The target is a bacterial nucleoside 2-deoxyribosyltransferase.

Target sequence: MKAYLSGAMEFSRDEGAAWRETMTQWLDKHLGHTVYNPVVESEDLVKKYGAESYREWKKNDIHKYLDFMRICVDRDIDIVRNKMDYLICLWDESVLKGAGTHAEVTIAYECGKPVYLINKLPTIDLSGWIMACSTEIFSDFDALKICLNNQYSSDSSDKI

Starting minibinder sequence: RVRIYSAEEIFGSPERREIWEAAERAAFERMDDATPAQRRLLREEGREYARIAAEHGRSLSPAELRAAFEAVREEGRRRIAAQ

A model of the two together, with the target as the first chain:
Amino acid sequence: MKAYLSGAMEFSRDEGAAWRETMTQWLDKHLGHTVYNPVVESEDLVKKYGAESYREWKKNDIHKYLDFMRICVDRDIDIVRNKMDYLICLWDESVLKGAGTHAEVTIAYECGKPVYLINKLPTIDLSGWIMACSTEIFSDFDALKICLNNQYSSDSSDKI
Amino acid sequence: RVRIYSAEEIFGSPERREIWEAAERAAFERMDDATPAQRRLLREEGREYARIAAEHGRSLSPAELRAAFEAVREEGRRRIAAQ
Repeated sequence: MKAYLSGAMEFSRDEGAAWRETMTQWLDKHLGHTVYNPVVESEDLVKKYGAESYREWKKNDIHKYLDFMRICVDRDIDIVRNKMDYLICLWDESVLKGAGTHAEVTIAYECGKPVYLINKLPTIDLSGWIMACSTEIFSDFDALKICLNNQYSSDSSDKI
Repeated sequence: RVRIYSAEEIFGSPERREIWEAAERAAFERMDDATPAQRRLLREEGREYARIAAEHGRSLSPAELRAAFEAVREEGRRRIAAQ
């Protein structure tokens, strides 16, 4: 099975790389699951399209910026719709500044794919829309790990 | 309809949570040197830890929870040795 690792990138200090790497190792070792890690995959797209300066293009070459951003958005949407089995989302303050994570959660829900939300906000501050799109909501990674171990016994990924 | 889960709700205390974390960390470390067949058995072991945590995590005493996880680990060692 393949997990999409959703959460803040643009407005997170490390683009959310650390938690995604930890979760990737855990999913591989404990479940035999693979991941789509948008942080790693964006680095490959940057190299492929020579887009190392794309953050500056937002200020000084908006057409180049939009062209590259459309490539990233189209890829991520295609993965969420067609090339993953479930979504894990870290929902923290950094997510509120952007729109990509909101869209990914909504698309996964619309496609009938499980959404496992780790919410770091007070419950009253979590959007009702995001709650409604979520299959299960967790306050921490330990609760998620226990749920995933109980949910995903002996799947086809163990057949490697 | 949406369920909200936390480690506090599952275990009822930090002590019980730490007992589970130690067992999970030990299993995680044993996988580093495991063959594919041994890794499959270690994943089954980890599923047993999660089942015990979900069903009994807050109802067993810390000592009972530790003993339950040790029994799972010991059975896992026997199964690996039989391969």

Every structure and binding effect described here is a computational prediction, not a measurement.

## Round 1: F28Q/R47P

Binder F28, in helix 2, rests against target Q25, W26, K29 and H30, while R47, in helix 3, touches target S153. In the model, F28Q/R47P renders the binder less sticky. Q28 has only a hydrogen bond to target H30, and P47 still meets S153. Lost aromatic packing or a helix strained by proline could be responsible. The starting design remains the parent, the best so far.

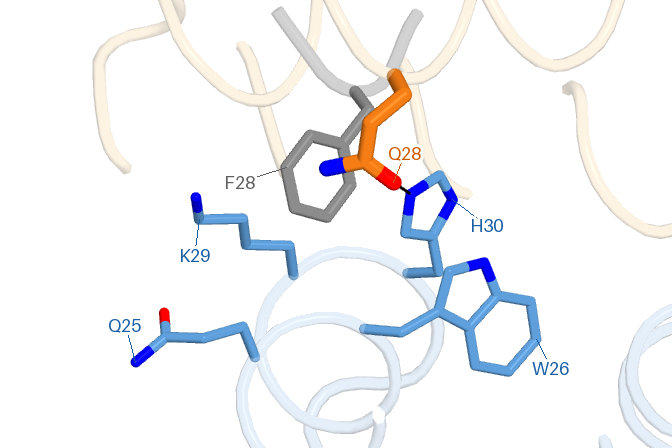
F28Q beside target Q25, W26, K29 and H30, with the old side chain gray, the new one orange and target residues blue. Each close-up shows one of several predicted models, with close polar atoms joined by dashes; some don't hold up in repeat predictions, and the text doesn't count them.

## Round 2: A53N

Binder A53, in helix 3, just grazes target I146. All told, the A53N variant is predicted to bind far more weakly, and it cannot be placed reliably. A larger, polar side chain may be unwelcome beside that hydrophobic residue.

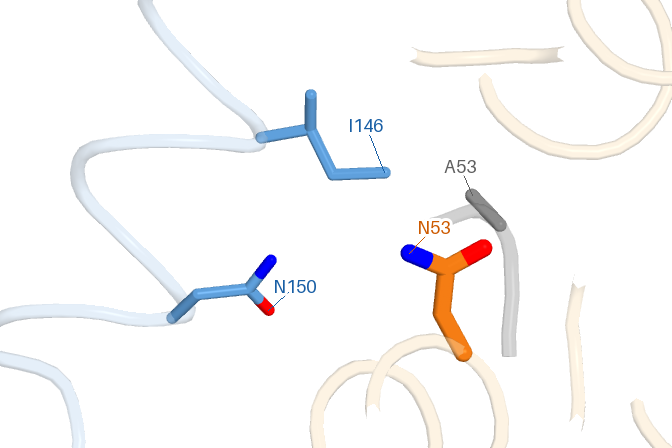
A53N near target I146 and N150.

## Round 3: E24M

Binder E24, in helix 2, hydrogen-bonds to target W26 and H30 and leans on the latter. For E24M, predicted binding is higher. Methionine lies against both rings, suggesting that nonpolar contact suits this spot better than a carboxylate, which is costly to strip of water. This variant becomes the parent.

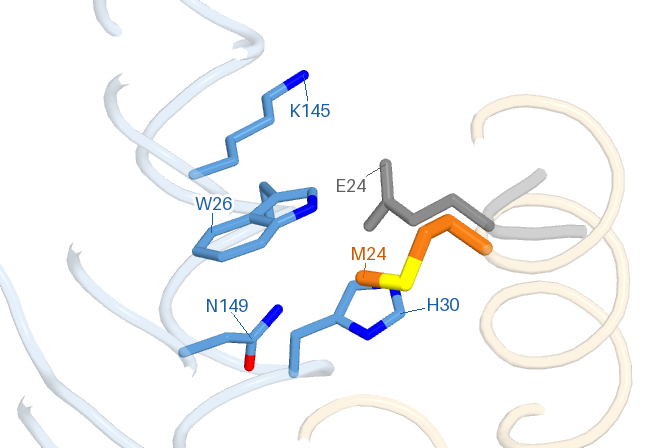
E24M with target W26, H30, K145 and N149.

## Round 4: I4L/R17L/M24Q

I4, on the binder's strand, brushes target I137 and F138. In helix 2, R17 forms salt bridges with target D140 and D142, and M24 covers target W26 and H30. When I4L/R17L/M24Q is introduced, the modelled complex is far weaker. No dependable structure emerges, though removing R17's charge and making position 24 polar again are both plausible causes.

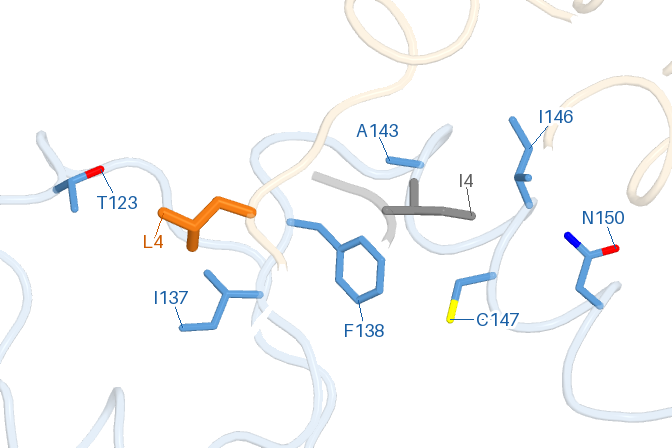
I4L, overlaid on the parent's pose, near target T123, I137 and F138.

## Round 5: R3L/F28Y/R47T

Binder R3 skims target E136 and I137 from the strand, F28 contacts target Q25, K29 and H30, and R47 meets target S153. The prediction flags R3L/F28Y/R47T as probably looser than the parent. L3 and T47 keep similar contacts, while Y28 trades packing on target Q25 for a hydrogen bond. Binder M24 also loses target W26, so disturbed packing along helix 2 may contribute.

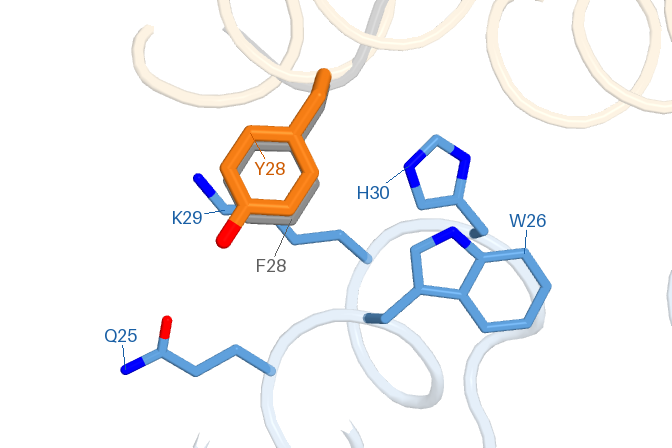
F28Y among target Q25, W26, K29 and H30.

## Round 6: R17M/M24W/R43W

Binder R17 pairs with target D140 and D142, and M24 lies on target W26 and H30. R43, in helix 3, hydrogen-bonds to the target backbone at D28 and K29 and touches H30 and L31. R17M/M24W/R43W renders the binder far less sticky in the prediction, with no trustworthy placement. Two tryptophans may crowd the site, and neither arginine's replacement can reproduce its polar contacts.

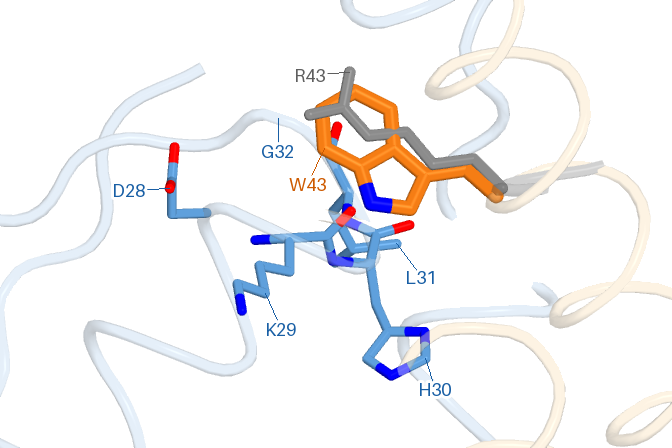
R43W, overlaid on the parent's pose, beside target D28 through G32.

## Round 7: W20V/E21N/R51H

In binder helix 2, W20 spans target D142, K145 and I146, and E21 sits against the like-charged D142. R51, in helix 3, has a backbone hydrogen bond to target N150. All told, the W20V/E21N/R51H variant is expected to bind much more weakly. Its position is uncertain. Losing the broad tryptophan ring is a likely cause, but that change is not isolated.

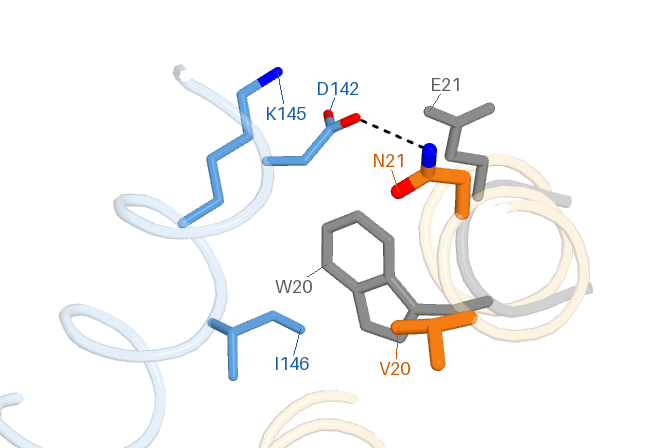
W20V/E21N with target D142, K145 and I146.

## Round 8: R3G/F11I/E21D

Binder R3 lightly touches target E136 and I137, F11 in helix 1 presses on target I146, and E21 adjoins target D142. For R3G/F11I/E21D, computed binding is far lower, and no convincing complex forms. Glycine may loosen the strand, or isoleucine may fail to fill the space left by the ring.

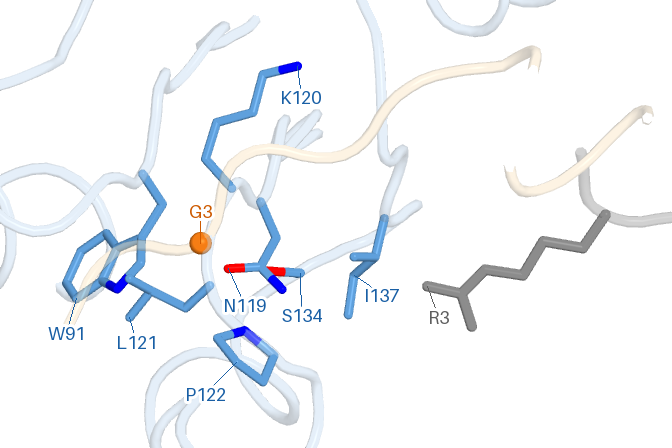
R3G, overlaid on the parent's pose, near target residues including S134 and I137.

## Round 9: W20Y/E21Q

Binder W20 and E21 both contact target D142, with W20 also reaching target K145 and I146. When W20Y/E21Q is introduced, the predicted complex is weaker. Q21 hydrogen-bonds to D142, but Y20 retains only I146, and binder R17 loses its bridge to target D140. The smaller ring probably costs more than the relief from charge repulsion returns.

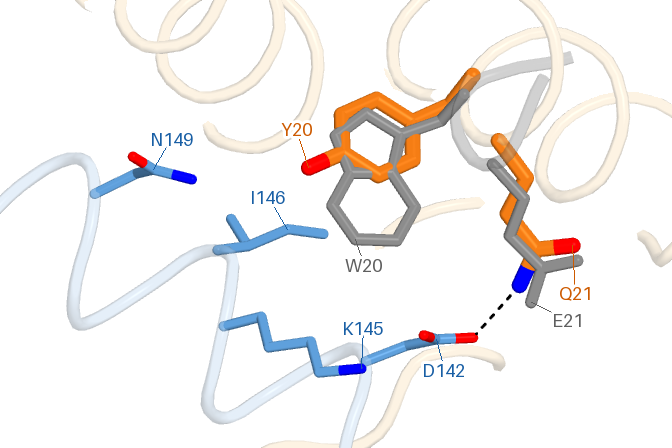
W20Y/E21Q beside target D142, K145, I146 and N149.

## Round 10: F28Y

Binder F28, resting on target Q25, K29 and H30, now changes alone. The model flags F28Y as probably looser than the parent. Y28 keeps those contacts and adds a hydrogen bond to Q25, while binder M31 loses target H30. These contacts do not clearly explain the decline.

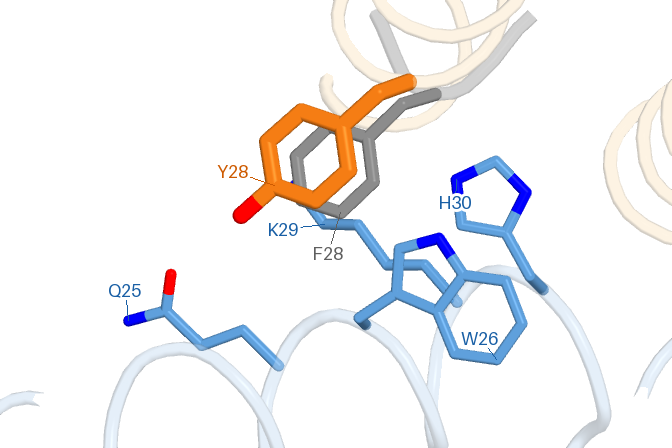
F28Y with target Q25, W26, K29 and H30.

## Round 11: F11A

Binder F11 lies against target I146. F11A renders the binder far less sticky in the model, leaving no reliable arrangement. This single mutation shows that the side chain matters, perhaps by covering I146, by supporting the binder's own fold, or both.

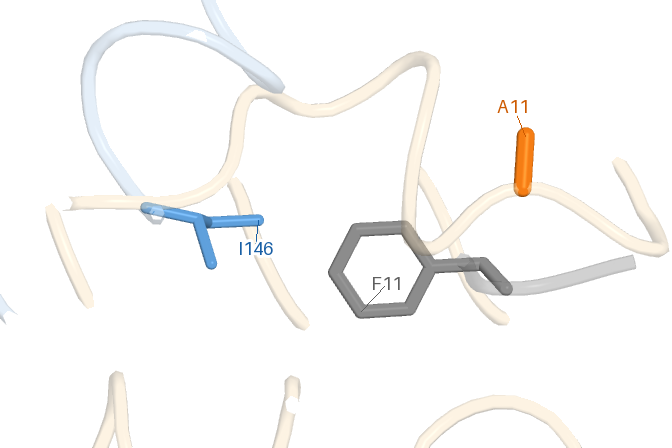
F11A, overlaid on the parent's pose, beside target I146.

## Round 12: E21D/R43Q

Binder E21 faces target D142, while R43 grips the target backbone at D28 and K29 and lies along H30 and L31. All told, the E21D/R43Q variant is predicted to bind far more weakly. Q43 retains only K29 and H30, D21 still opposes D142's charge, and binder R17 loses its bridge to target D140. Glutamine's shorter reach and the continuing repulsion may both contribute.

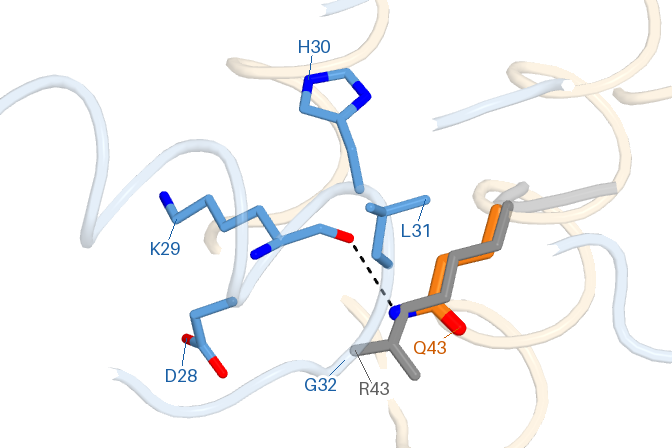
R43Q beside target D28 through G32.

## Round 13: Y5W/S6D/A7H

Where the binder's strand leads into helix 1, Y5 and A7 make backbone hydrogen bonds to target S139 and D140 respectively, and S6 grazes both and target A143. For Y5W/S6D/A7H, predicted binding is much lower, with no credible placement. Added bulk, or a new acid near D140, could disrupt this close backbone approach.

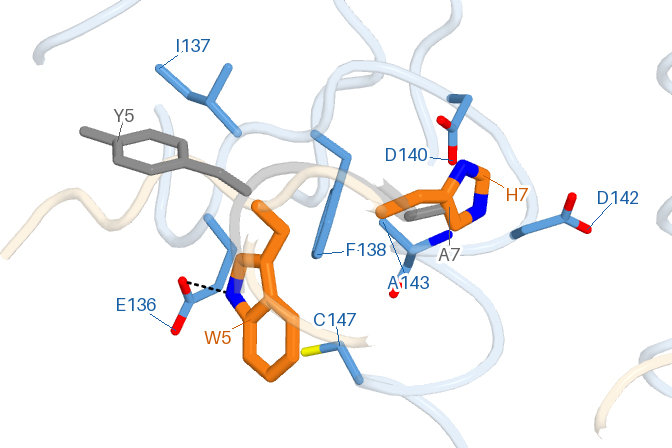
Y5W/A7H near target E136, I137, F138 and D140.

## Round 14: A7S/E21R

Binder A7 bonds to target D140 through its backbone, and E21 still holds a negative charge near target D142. When A7S/E21R is introduced, the modelled complex is tighter. S7 adds a side-chain hydrogen bond to D140 and R21 forms a salt bridge with D142, although binder R17 loses its bridges to both. Either mutation could help, since each complements this acidic patch. Both join E24M in the new parent.

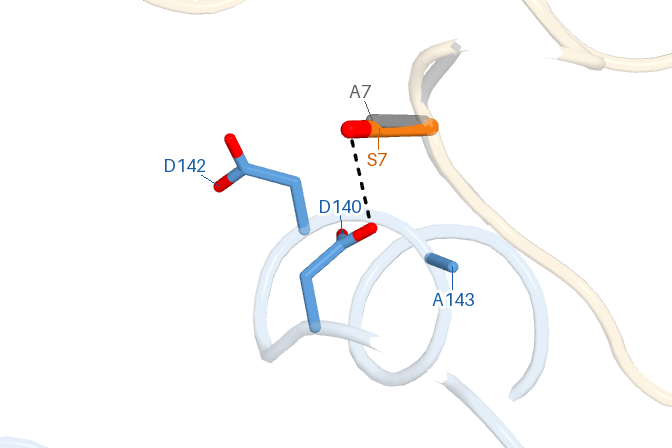
A7S with target D140, D142 and A143.

## Round 15: Y5V

Binder Y5 hydrogen-bonds to target E136, lies against E136 and F138, and pairs with the target backbone at I137 and S139. The prediction flags Y5V as probably indistinguishable from the parent, which stays. V5 gives up E136 but keeps F138 and the pairing, suggesting that a strand-friendly valine is enough here.

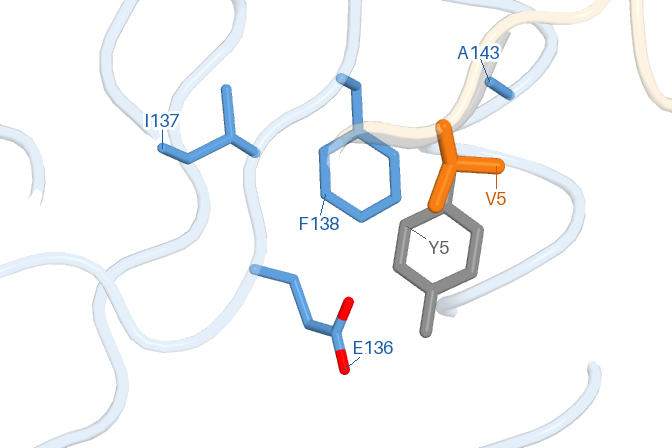
Y5V beside target E136, I137, F138 and A143.

## Round 16: Y5V/M24L/F28Y

Binder Y5 runs along target E136 through S139, M24 covers target W26 and H30, and F28 meets target Q25, K29 and H30. In the model, Y5V/M24L/F28Y renders the binder stickier, and all three mutations are kept. V5 preserves the strand pairing, and L24 only grazes W26 and H30. Y28 now hydrogen-bonds to H30, makes a backbone hydrogen bond with K29 and rests on both, while binder R17 regains its salt bridges.

Alone, Y5V is neutral, and F28Y is unfavorable in an earlier parent. Leucine may let the tyrosine settle differently, but no variant isolates that effect.

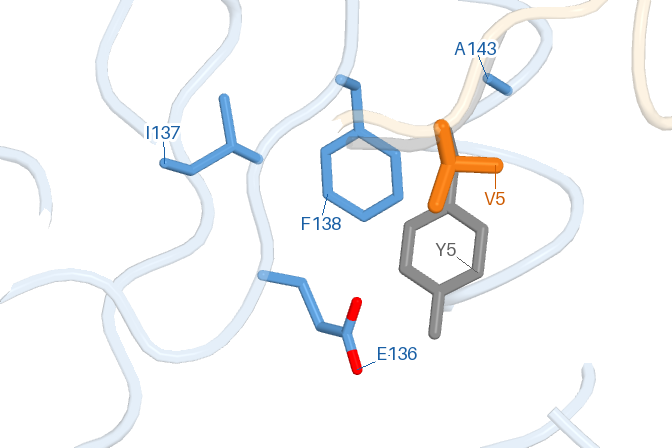
Y5V with target E136, I137, F138 and A143.

## What the target asks of a binder

The round 16 design is the best overall. It carries Y5V/A7S/E21R/E24L/F28Y relative to the start and is predicted to bind far better.

Final sequence: RVRIVSSEEIFGSPERREIWRAALRAAYERMDDATPAQRRLLREEGREYARIAAEHGRSLSPAELRAAFEAVREEGRRRIAAQ

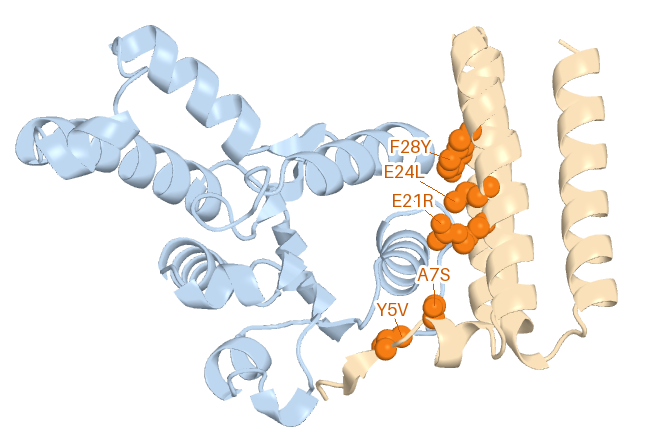
The whole final complex, with the target pale blue, the binder pale orange and side chains that differ from the start as orange spheres.

The predictions favor a binder strand paired with target I137 and S139, with either valine or tyrosine at position 5. They favor large aromatics, binder F11 and W20, over target I146. The acidic target D140 and D142 appear best matched by a small hydrogen-bond donor and positive charges, here S7, R17 and R21.

Around target W26 through L31, the predictions prefer methionine or leucine at binder position 24, an aromatic ring at 28, and a long arginine at 43 that reaches the target backbone. Tyrosine at 28 appears in an improved design only alongside L24, so these neighbors are best judged together. The predictions argue against shrinking F11 or placing asparagine at 53. Less directly, because those mutations come in groups, they also discourage shrinking W20, replacing R17 or R43, and leaving an acid opposite target D142.